# Designing a minibinder against a bacterial TIGR03067 domain-containing protein

An arginine stood out at the binding site of the target, a bacterial TIGR03067 domain-containing protein. It placed a positive charge on a largely nonpolar surface of β-strands, bordered by proline-rich loops.

Target sequence: MRTPTALTLVLLLACSRGQQEQHAAVPKPPPVDAGPPPPSAFSTAGSDISWLVGTWERQSAPKDWLLFNAPKEVAVIAGAPPAMIARGEFVPTGRSISIFIPGQGGGTVERVLEATPDRSELREAGPPPVTYRRGAPP

Starting sequence of the 85-residue minibinder: MKKVEIALYSDDEPIILTIDFSEIAKWIEEMEPENWPPYRVYDVELEDGNILTIWLNKETGKVNVSLIGPNGEVGSVQIDEEELQ

Structure prediction before any mutation:
Amino acid sequence: MRTPTALTLVLLLACSRGQQEQHAAVPKPPPVDAGPPPPSAFSTAGSDISWLVGTWERQSAPKDWLLFNAPKEVAVIAGAPPAMIARGEFVPTGRSISIFIPGQGGGTVERVLEATPDRSELREAGPPPVTYRRGAPP
Amino acid sequence: MKKVEIALYSDDEPIILTIDFSEIAKWIEEMEPENWPPYRVYDVELEDGNILTIWLNKETGKVNVSLIGPNGEVGSVQIDEEELQ
């Protein structure tokens, strides 16, 4: 079996809200082992996401870009020259944006970004914290 | 004519994929893209099952041609749309 670290610094899967189980009393839980939720399970229909569409550049190394497309698609661009290395979906909730990208090994990696109130930056908590601003790959 | 070479790094030596500019031009002309403004994106399935992604920036005229190998290797090259003549 080959090491999946073949350069893919794709990162890592550290689901930050991962399995913080919610044991709220008796609501019927969904099947827990169903795999990642369907990308459209939490649609924010009617939300204006035009401010998010387009390309956002990571402000720290290693450089990558997120390209958002309406209504719910996101792509990851990385490398030199840039390559579109992954595609997934996003779900906005208020100023929070969850993105779901297929990972190596078949799972889905969730990342959560918070937009600043003026929507000029998207910030992911660390470690290390990451900031994105509008910007296209070269 | 002109050709694009895309290198994929592997365990041993890089694998080089070579594609004629004329084939890229033909795909852009004949295929229906996915629209990811400002890009138009064309996915081409190669004979070995790998996907070649062509993404054209309609605002700048730059064309990126990308290949992701079966083990996650990534190769990419950028050309100007004008060179596809």

All structures and binding effects described here were predicted by computer, and none was measured at the bench.

In the starting model, binder E34 and D43 formed salt bridges with that arginine, target R87. Binder W36 and Y39 lay against the surface around target L67, while binder strands 5 to 7 covered the stretch from target P81 to I85. Each variant made a single replacement in the parent sequence, meaning the best design up to that point.

1. Q78V replaced a glutamine on binder strand 7 that hydrogen-bonded to the backbone of target P138. The predicted verdict was destabilizing for binding, and the parent sequence was kept. The valine rested against target P81, but the binder shifted, separating its I68 from target I85 and its S76 from target P81 and P82. A valine side chain cannot form hydrogen bonds, and its new contact probably did not repay these losses.

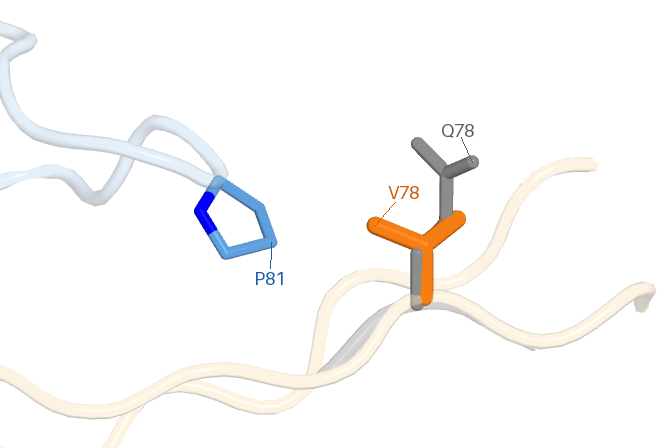
Q78V is shown near target P81, with the old side chain in gray, the new one in orange and the target in blue. These views use one predicted model apiece and draw its polar contacts as dashes; the description keeps to bonds found in a majority of the models.

2. V41F put an aromatic ring on binder strand 4, where the valine had touched target M84. With this replacement, predicted binding suffered badly. The model no longer placed the binder with confidence, so no new contacts could be read. Phenylalanine is much larger than valine and may have overfilled the space beside the methionine.

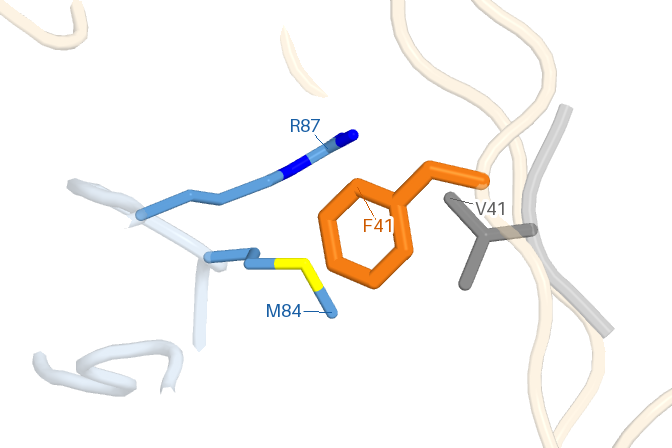
V41F is overlaid on the parent pose beside target M84 and R87.

3. S76F enlarged a serine on binder strand 7 that lay against target P81 and hydrogen-bonded to the backbone of target P82. It was predicted to strongly disfavor complex formation. No reliable arrangement of the two proteins emerged. Serine can approach a backbone closely, whereas the ring probably needed more room and offered no substitute hydrogen bond.

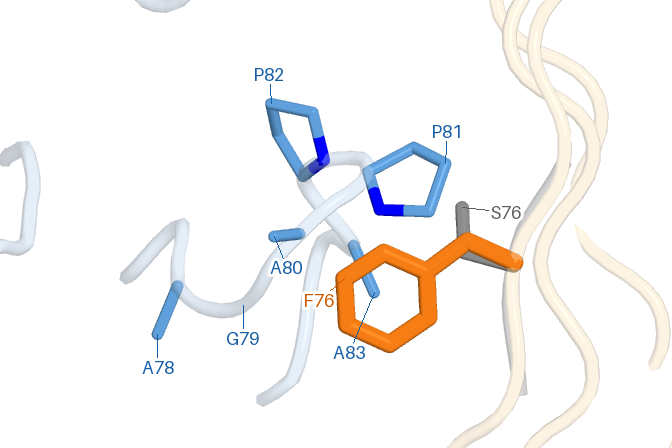
S76F is overlaid on the parent pose along target A78 to A83.

4. S76Y exchanged the same serine, the partner of target P81 and P82, for a different hydroxyl-bearing residue. The change hurt modelled binding severely. Again the binder's position was uncertain. Tyrosine holds its hydroxyl at the far end of a ring, so the two aromatic variants together suggested that this position needed a short side chain.

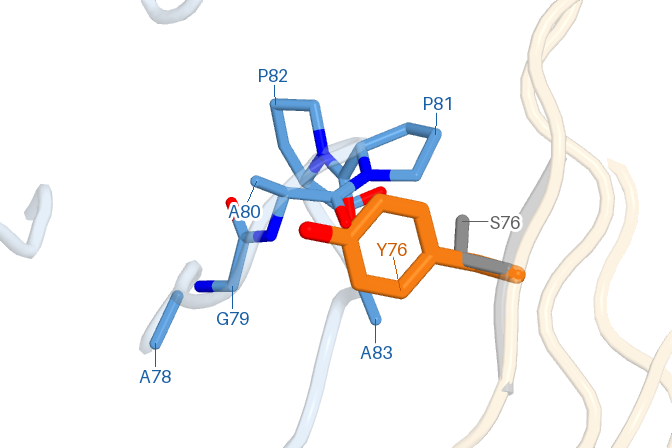
S76Y is overlaid on the parent pose along target A78 to A83.

5. W36E put an acid in place of the tryptophan on binder strand 3, which spread across target L67, N69, E73, V74 and A75. The computed verdict was strongly destabilizing. The variant had no dependable docked structure. Glutamate lacks tryptophan's broad, flat face, and its charge may also have been unwelcome near target E73.

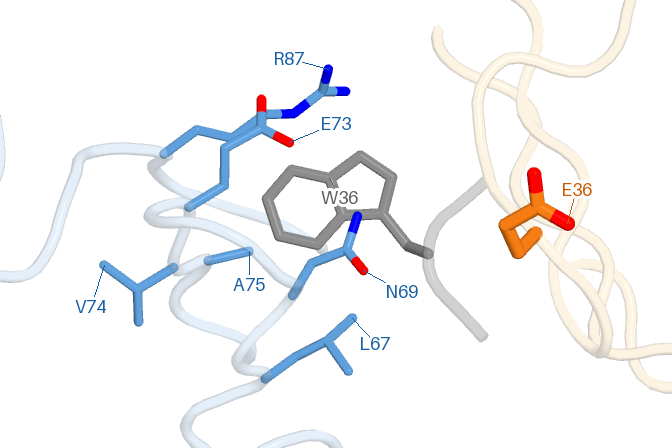
W36E is overlaid on the parent pose among target L67, N69, E73, V74, A75 and R87.

6. W36R gave the same position a positive charge, where the tryptophan had covered the patch containing target L67 and E73. Predicted binding suffered greatly, and the model could not settle on a placement. Had repulsion from target E73 been glutamate's only problem, arginine might have done well. The failure of both charges pointed instead to the loss of aromatic packing.

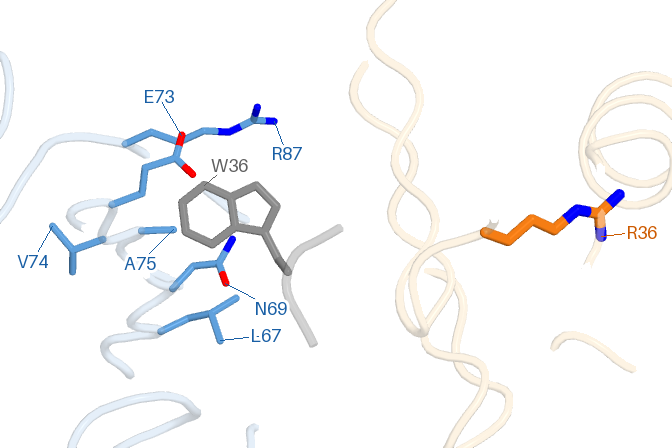
W36R is overlaid on the parent pose among target L67, N69, E73, V74, A75 and R87.

7. Q78W swapped the binder glutamine that bonded to the backbone of target P138 for tryptophan. The prediction was that it heavily disfavored complex formation. There was no trustworthy interface to inspect, but a large, rigid ring may have fitted poorly where a slender polar side chain had reached the end of the target chain.

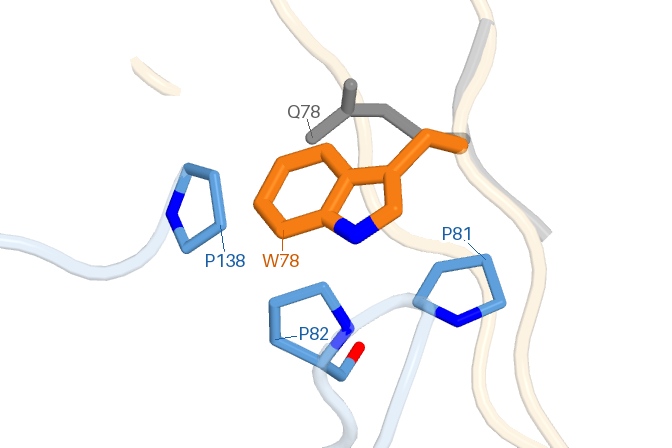
Q78W is overlaid on the parent pose near target P81, P82 and P138.

8. Q78E kept the shape of the glutamine facing target P138 but turned its amide into a carboxylate. The change sharply hurt predicted binding and left the binding geometry unresolved. Size could hardly explain this. Glutamine can donate a hydrogen bond to a backbone oxygen, whereas charged glutamate cannot, and it may also have been repelled by the target's C-terminus at P138.

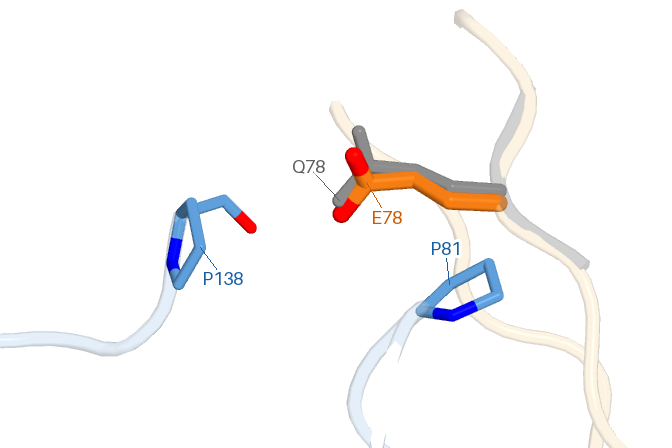
Q78E is overlaid on the parent pose near target P81 and P138.

9. D43Q removed the charge from an aspartate on binder strand 4 that formed a salt bridge with target R87. The model's verdict was highly destabilizing for binding. The glutamine only grazed the arginine, and the binder moved so that its Q78 met target P81. The charge pair seemed to matter, even though binder E34 offered the arginine another acid.

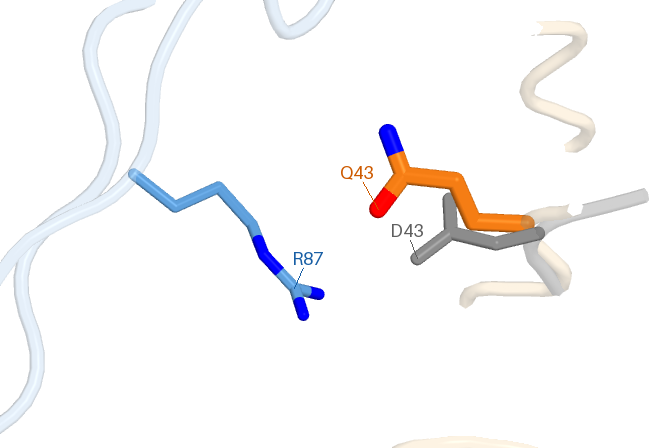
D43Q is shown beside target R87.

10. Y39F removed the hydroxyl from a tyrosine on binder strand 4 that leaned on target L67. Here, computed binding suffered a large loss. The phenylalanine still touched that leucine, although the binder shifted. The contacts did not explain the result, which was a reminder that a preserved contact need not mean preserved binding.

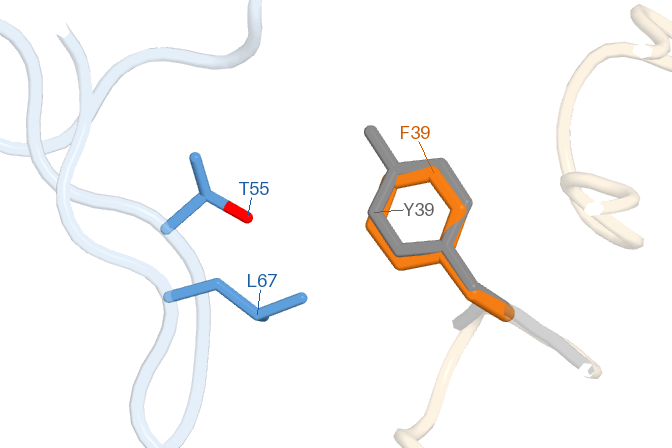
Y39F is shown with target T55 and L67.

11. N35Y replaced an asparagine on binder strand 3 whose backbone hydrogen-bonded to target N69. It was predicted to favor complex formation, and this variant became the parent sequence. The backbone bond survived, as such bonds can when only the side chain changes. The binder shifted, and its S66 and I68 lost touch with target A83 and I85, respectively. The tyrosine gained no steady contact that accounted for the improvement.

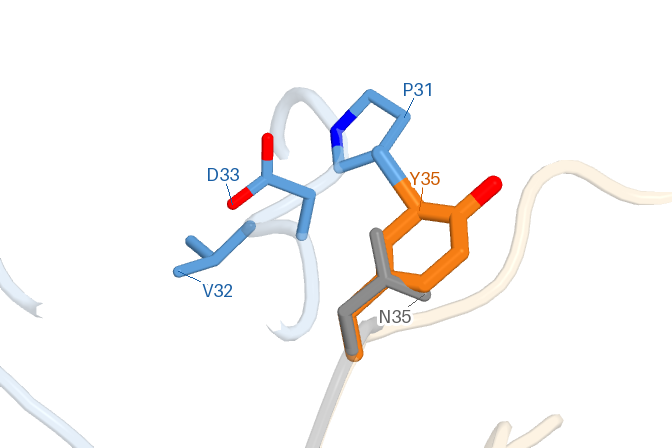
N35Y is shown with target P31, V32 and D33.

12. W36E was next made in the parent sequence carrying Y35, where the tryptophan reached target R87 as well as L67, N69, E73, V74 and A75. The change greatly hurt predicted binding, and no convincing complex was found. The neighboring tyrosine apparently could not stand in for the lost ring.

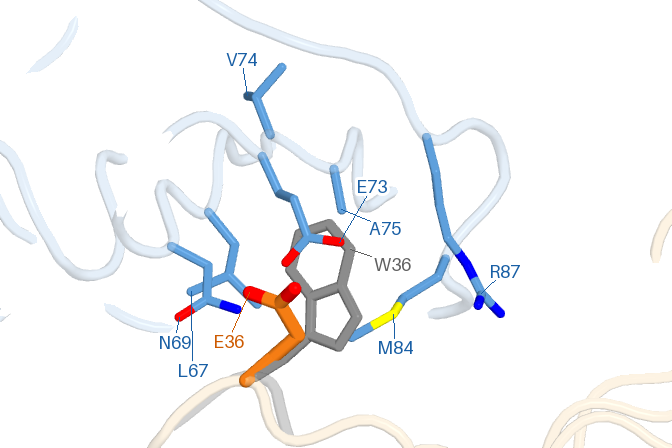
W36E is overlaid on the parent pose among target L67, N69, E73, V74, A75, M84 and R87.

13. D48L put a nonpolar side chain in a binder loop, at an aspartate with no lasting target contact. The predicted verdict was roughly neutral for binding, so the parent sequence stood. Leucine found no steady partner either, and a shift in pose cost binder S76 a hydrogen bond to the backbone of target P81. The added hydrophobic surface probably had nothing to bury itself against.

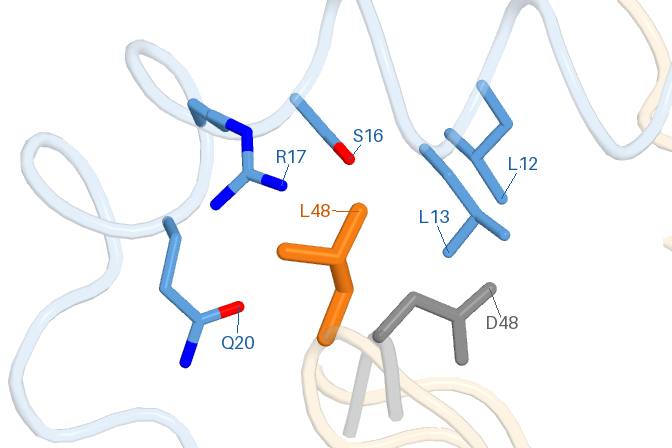
D48L is shown with target L12, L13, S16, R17 and Q20.

14. D48N replaced the same unengaged aspartate with its uncharged amide counterpart. Modelled binding was essentially unaffected, and the replacement was not kept. The asparagine also made no persistent target contact, though the binder moved and its I68 returned to target I85. Both variants suggested that the charge at binder position 48 mattered little.

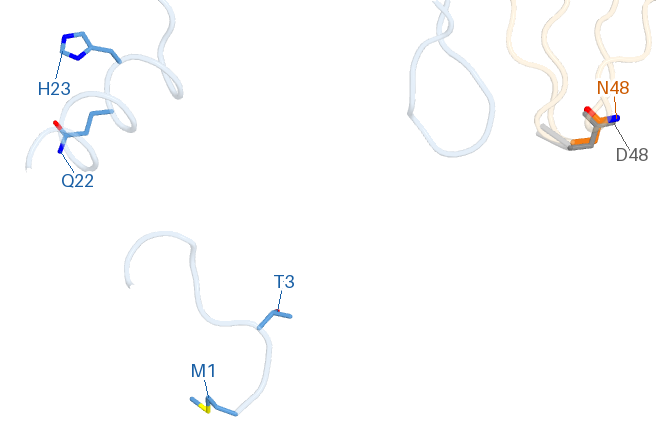
D48N is shown with target M1, T3, Q22 and H23.

15. W55S put serine in place of the tryptophan on binder strand 5, which lay against target I77, P82, A83 and M84. The computation indicated that it favored complex formation, and it joined N35Y in the parent sequence. The serine had no steady target contact, but the interface rearranged. Binder W36 gained target M84, binder Y39 gained target I77, and binder N64 gained target A83. Meanwhile, binder S76 lost its packing with target P81 and its bond to P82, and binder Q78 lost its bond to target P138. Since other side chains took over much of the vacated surface, the tryptophan may have been keeping the binder from a better fit.

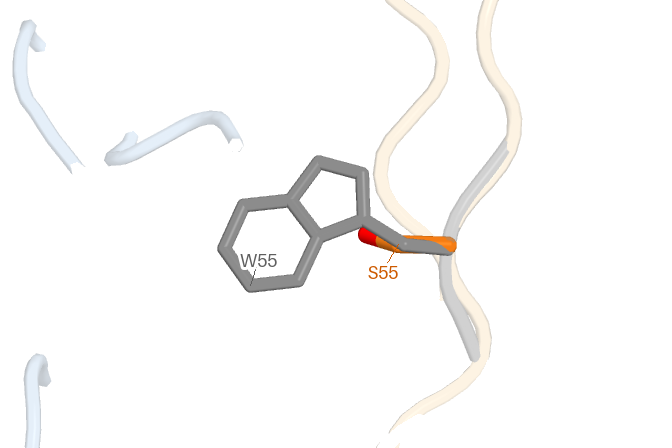
W55S is shown with no target residue near enough to be drawn.

16. W36D placed a short acid at the binder tryptophan that now spanned target L67, N69, E73, V74, A75, M84 and R87. The change was computed to hurt binding drastically, and the binder could not be reliably positioned. As with glutamate and arginine, the likely cause was trading a broad packing surface for a charge. Binder W36 and W55 had both looked well packed at the start, yet only W55 had proved dispensable in the models.

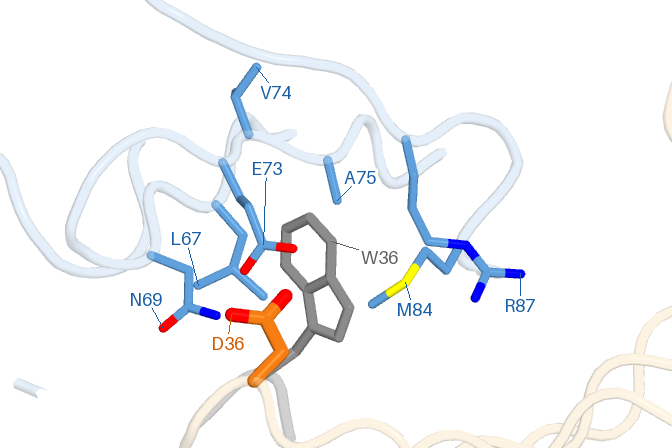
W36D is overlaid on the parent pose among target L67, N69, E73, V74, A75, M84 and R87.

17. P70Y replaced a proline in a binder loop that just brushed target Q104. The verdict on predicted binding was about neutral, and the proline stayed. The pose shifted, and the tyrosine made no consistent contact with the target. This position was probably too peripheral for a larger side chain to add much.

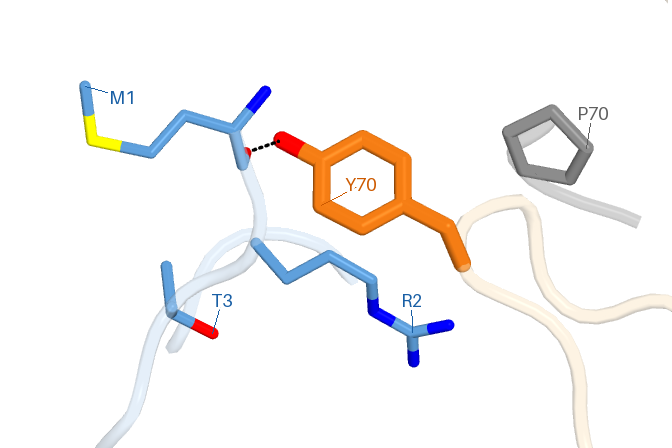
P70Y is shown with target M1, R2 and T3.

18. V41S put a small polar residue at the binder valine that touched target M84. Predicted binding suffered, and the valine was retained. The binder adopted a different pose, in which the serine touched target M84 and R87 and hydrogen-bonded to the arginine through both backbone and side chain. Such bonds must repay the cost of displacing water, and these may not have done so. Taken with V41F, the result suggested a preference for a modest nonpolar side chain.

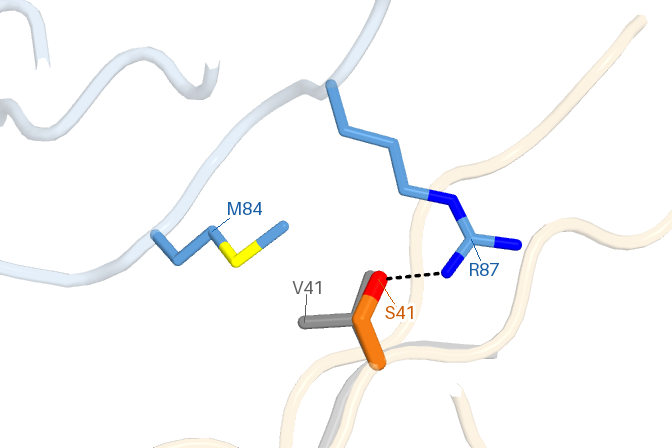
V41S is shown with target M84 and R87.

19. Q78M introduced methionine at the binder glutamine, which by now rested against target P81 rather than bonding to P138. It was predicted to leave complex formation about unchanged and was not carried forward. Methionine kept the P81 contact, and in the shifted pose the backbone of binder N71 bonded to target Q104. Unlike the earlier replacements here, this one had no P138 bond to break, which may explain why a flexible side chain of similar size was tolerated.

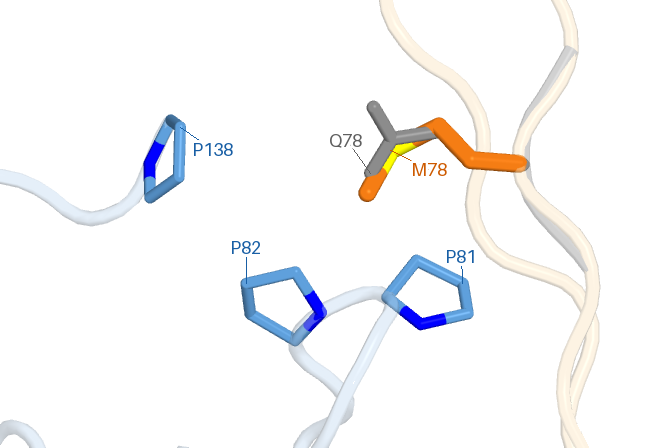
Q78M is shown with target P81, P82 and P138.

The best design overall carried N35Y and W55S. It was predicted to bind far better than the starting design, and its interface was modelled with confidence.

Final sequence: MKKVEIALYSDDEPIILTIDFSEIAKWIEEMEPEYWPPYRVYDVELEDGNILTISLNKETGKVNVSLIGPNGEVGSVQIDEEELQ

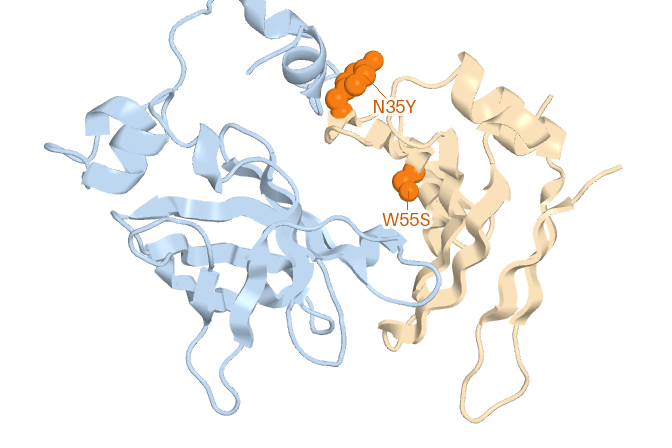
The final complex is shown with the target in pale blue, the binder in pale orange and the side chains from N35Y and W55S as orange spheres.

The predictions favored a binder with tryptophan at position 36, spread over the target strands from L67 and A75 to M84 and R87. They also favored an acid at binder position 43 to pair with target R87, a compact nonpolar V41 against target M84, and Y39, hydroxyl included, against target L67 and I77. Tyrosine was preferred to asparagine at binder position 35, for unclear reasons, and serine to tryptophan at 55, apparently to make room. Binder E34 paired with target R87, binder N64 met target P82 and A83, and binder I68 and V74 covered target I85, but these positions were never varied.

Beside target P81, the predictions favored a small serine at binder position 76 and glutamine at 78, where methionine served about equally well in the final background. The binder changes they argued against were a charge at 36, aromatic bulk at 41, 76 or 78, serine at 41, valine or an acid at 78, and loss of the acid at 43 or the hydroxyl at 39.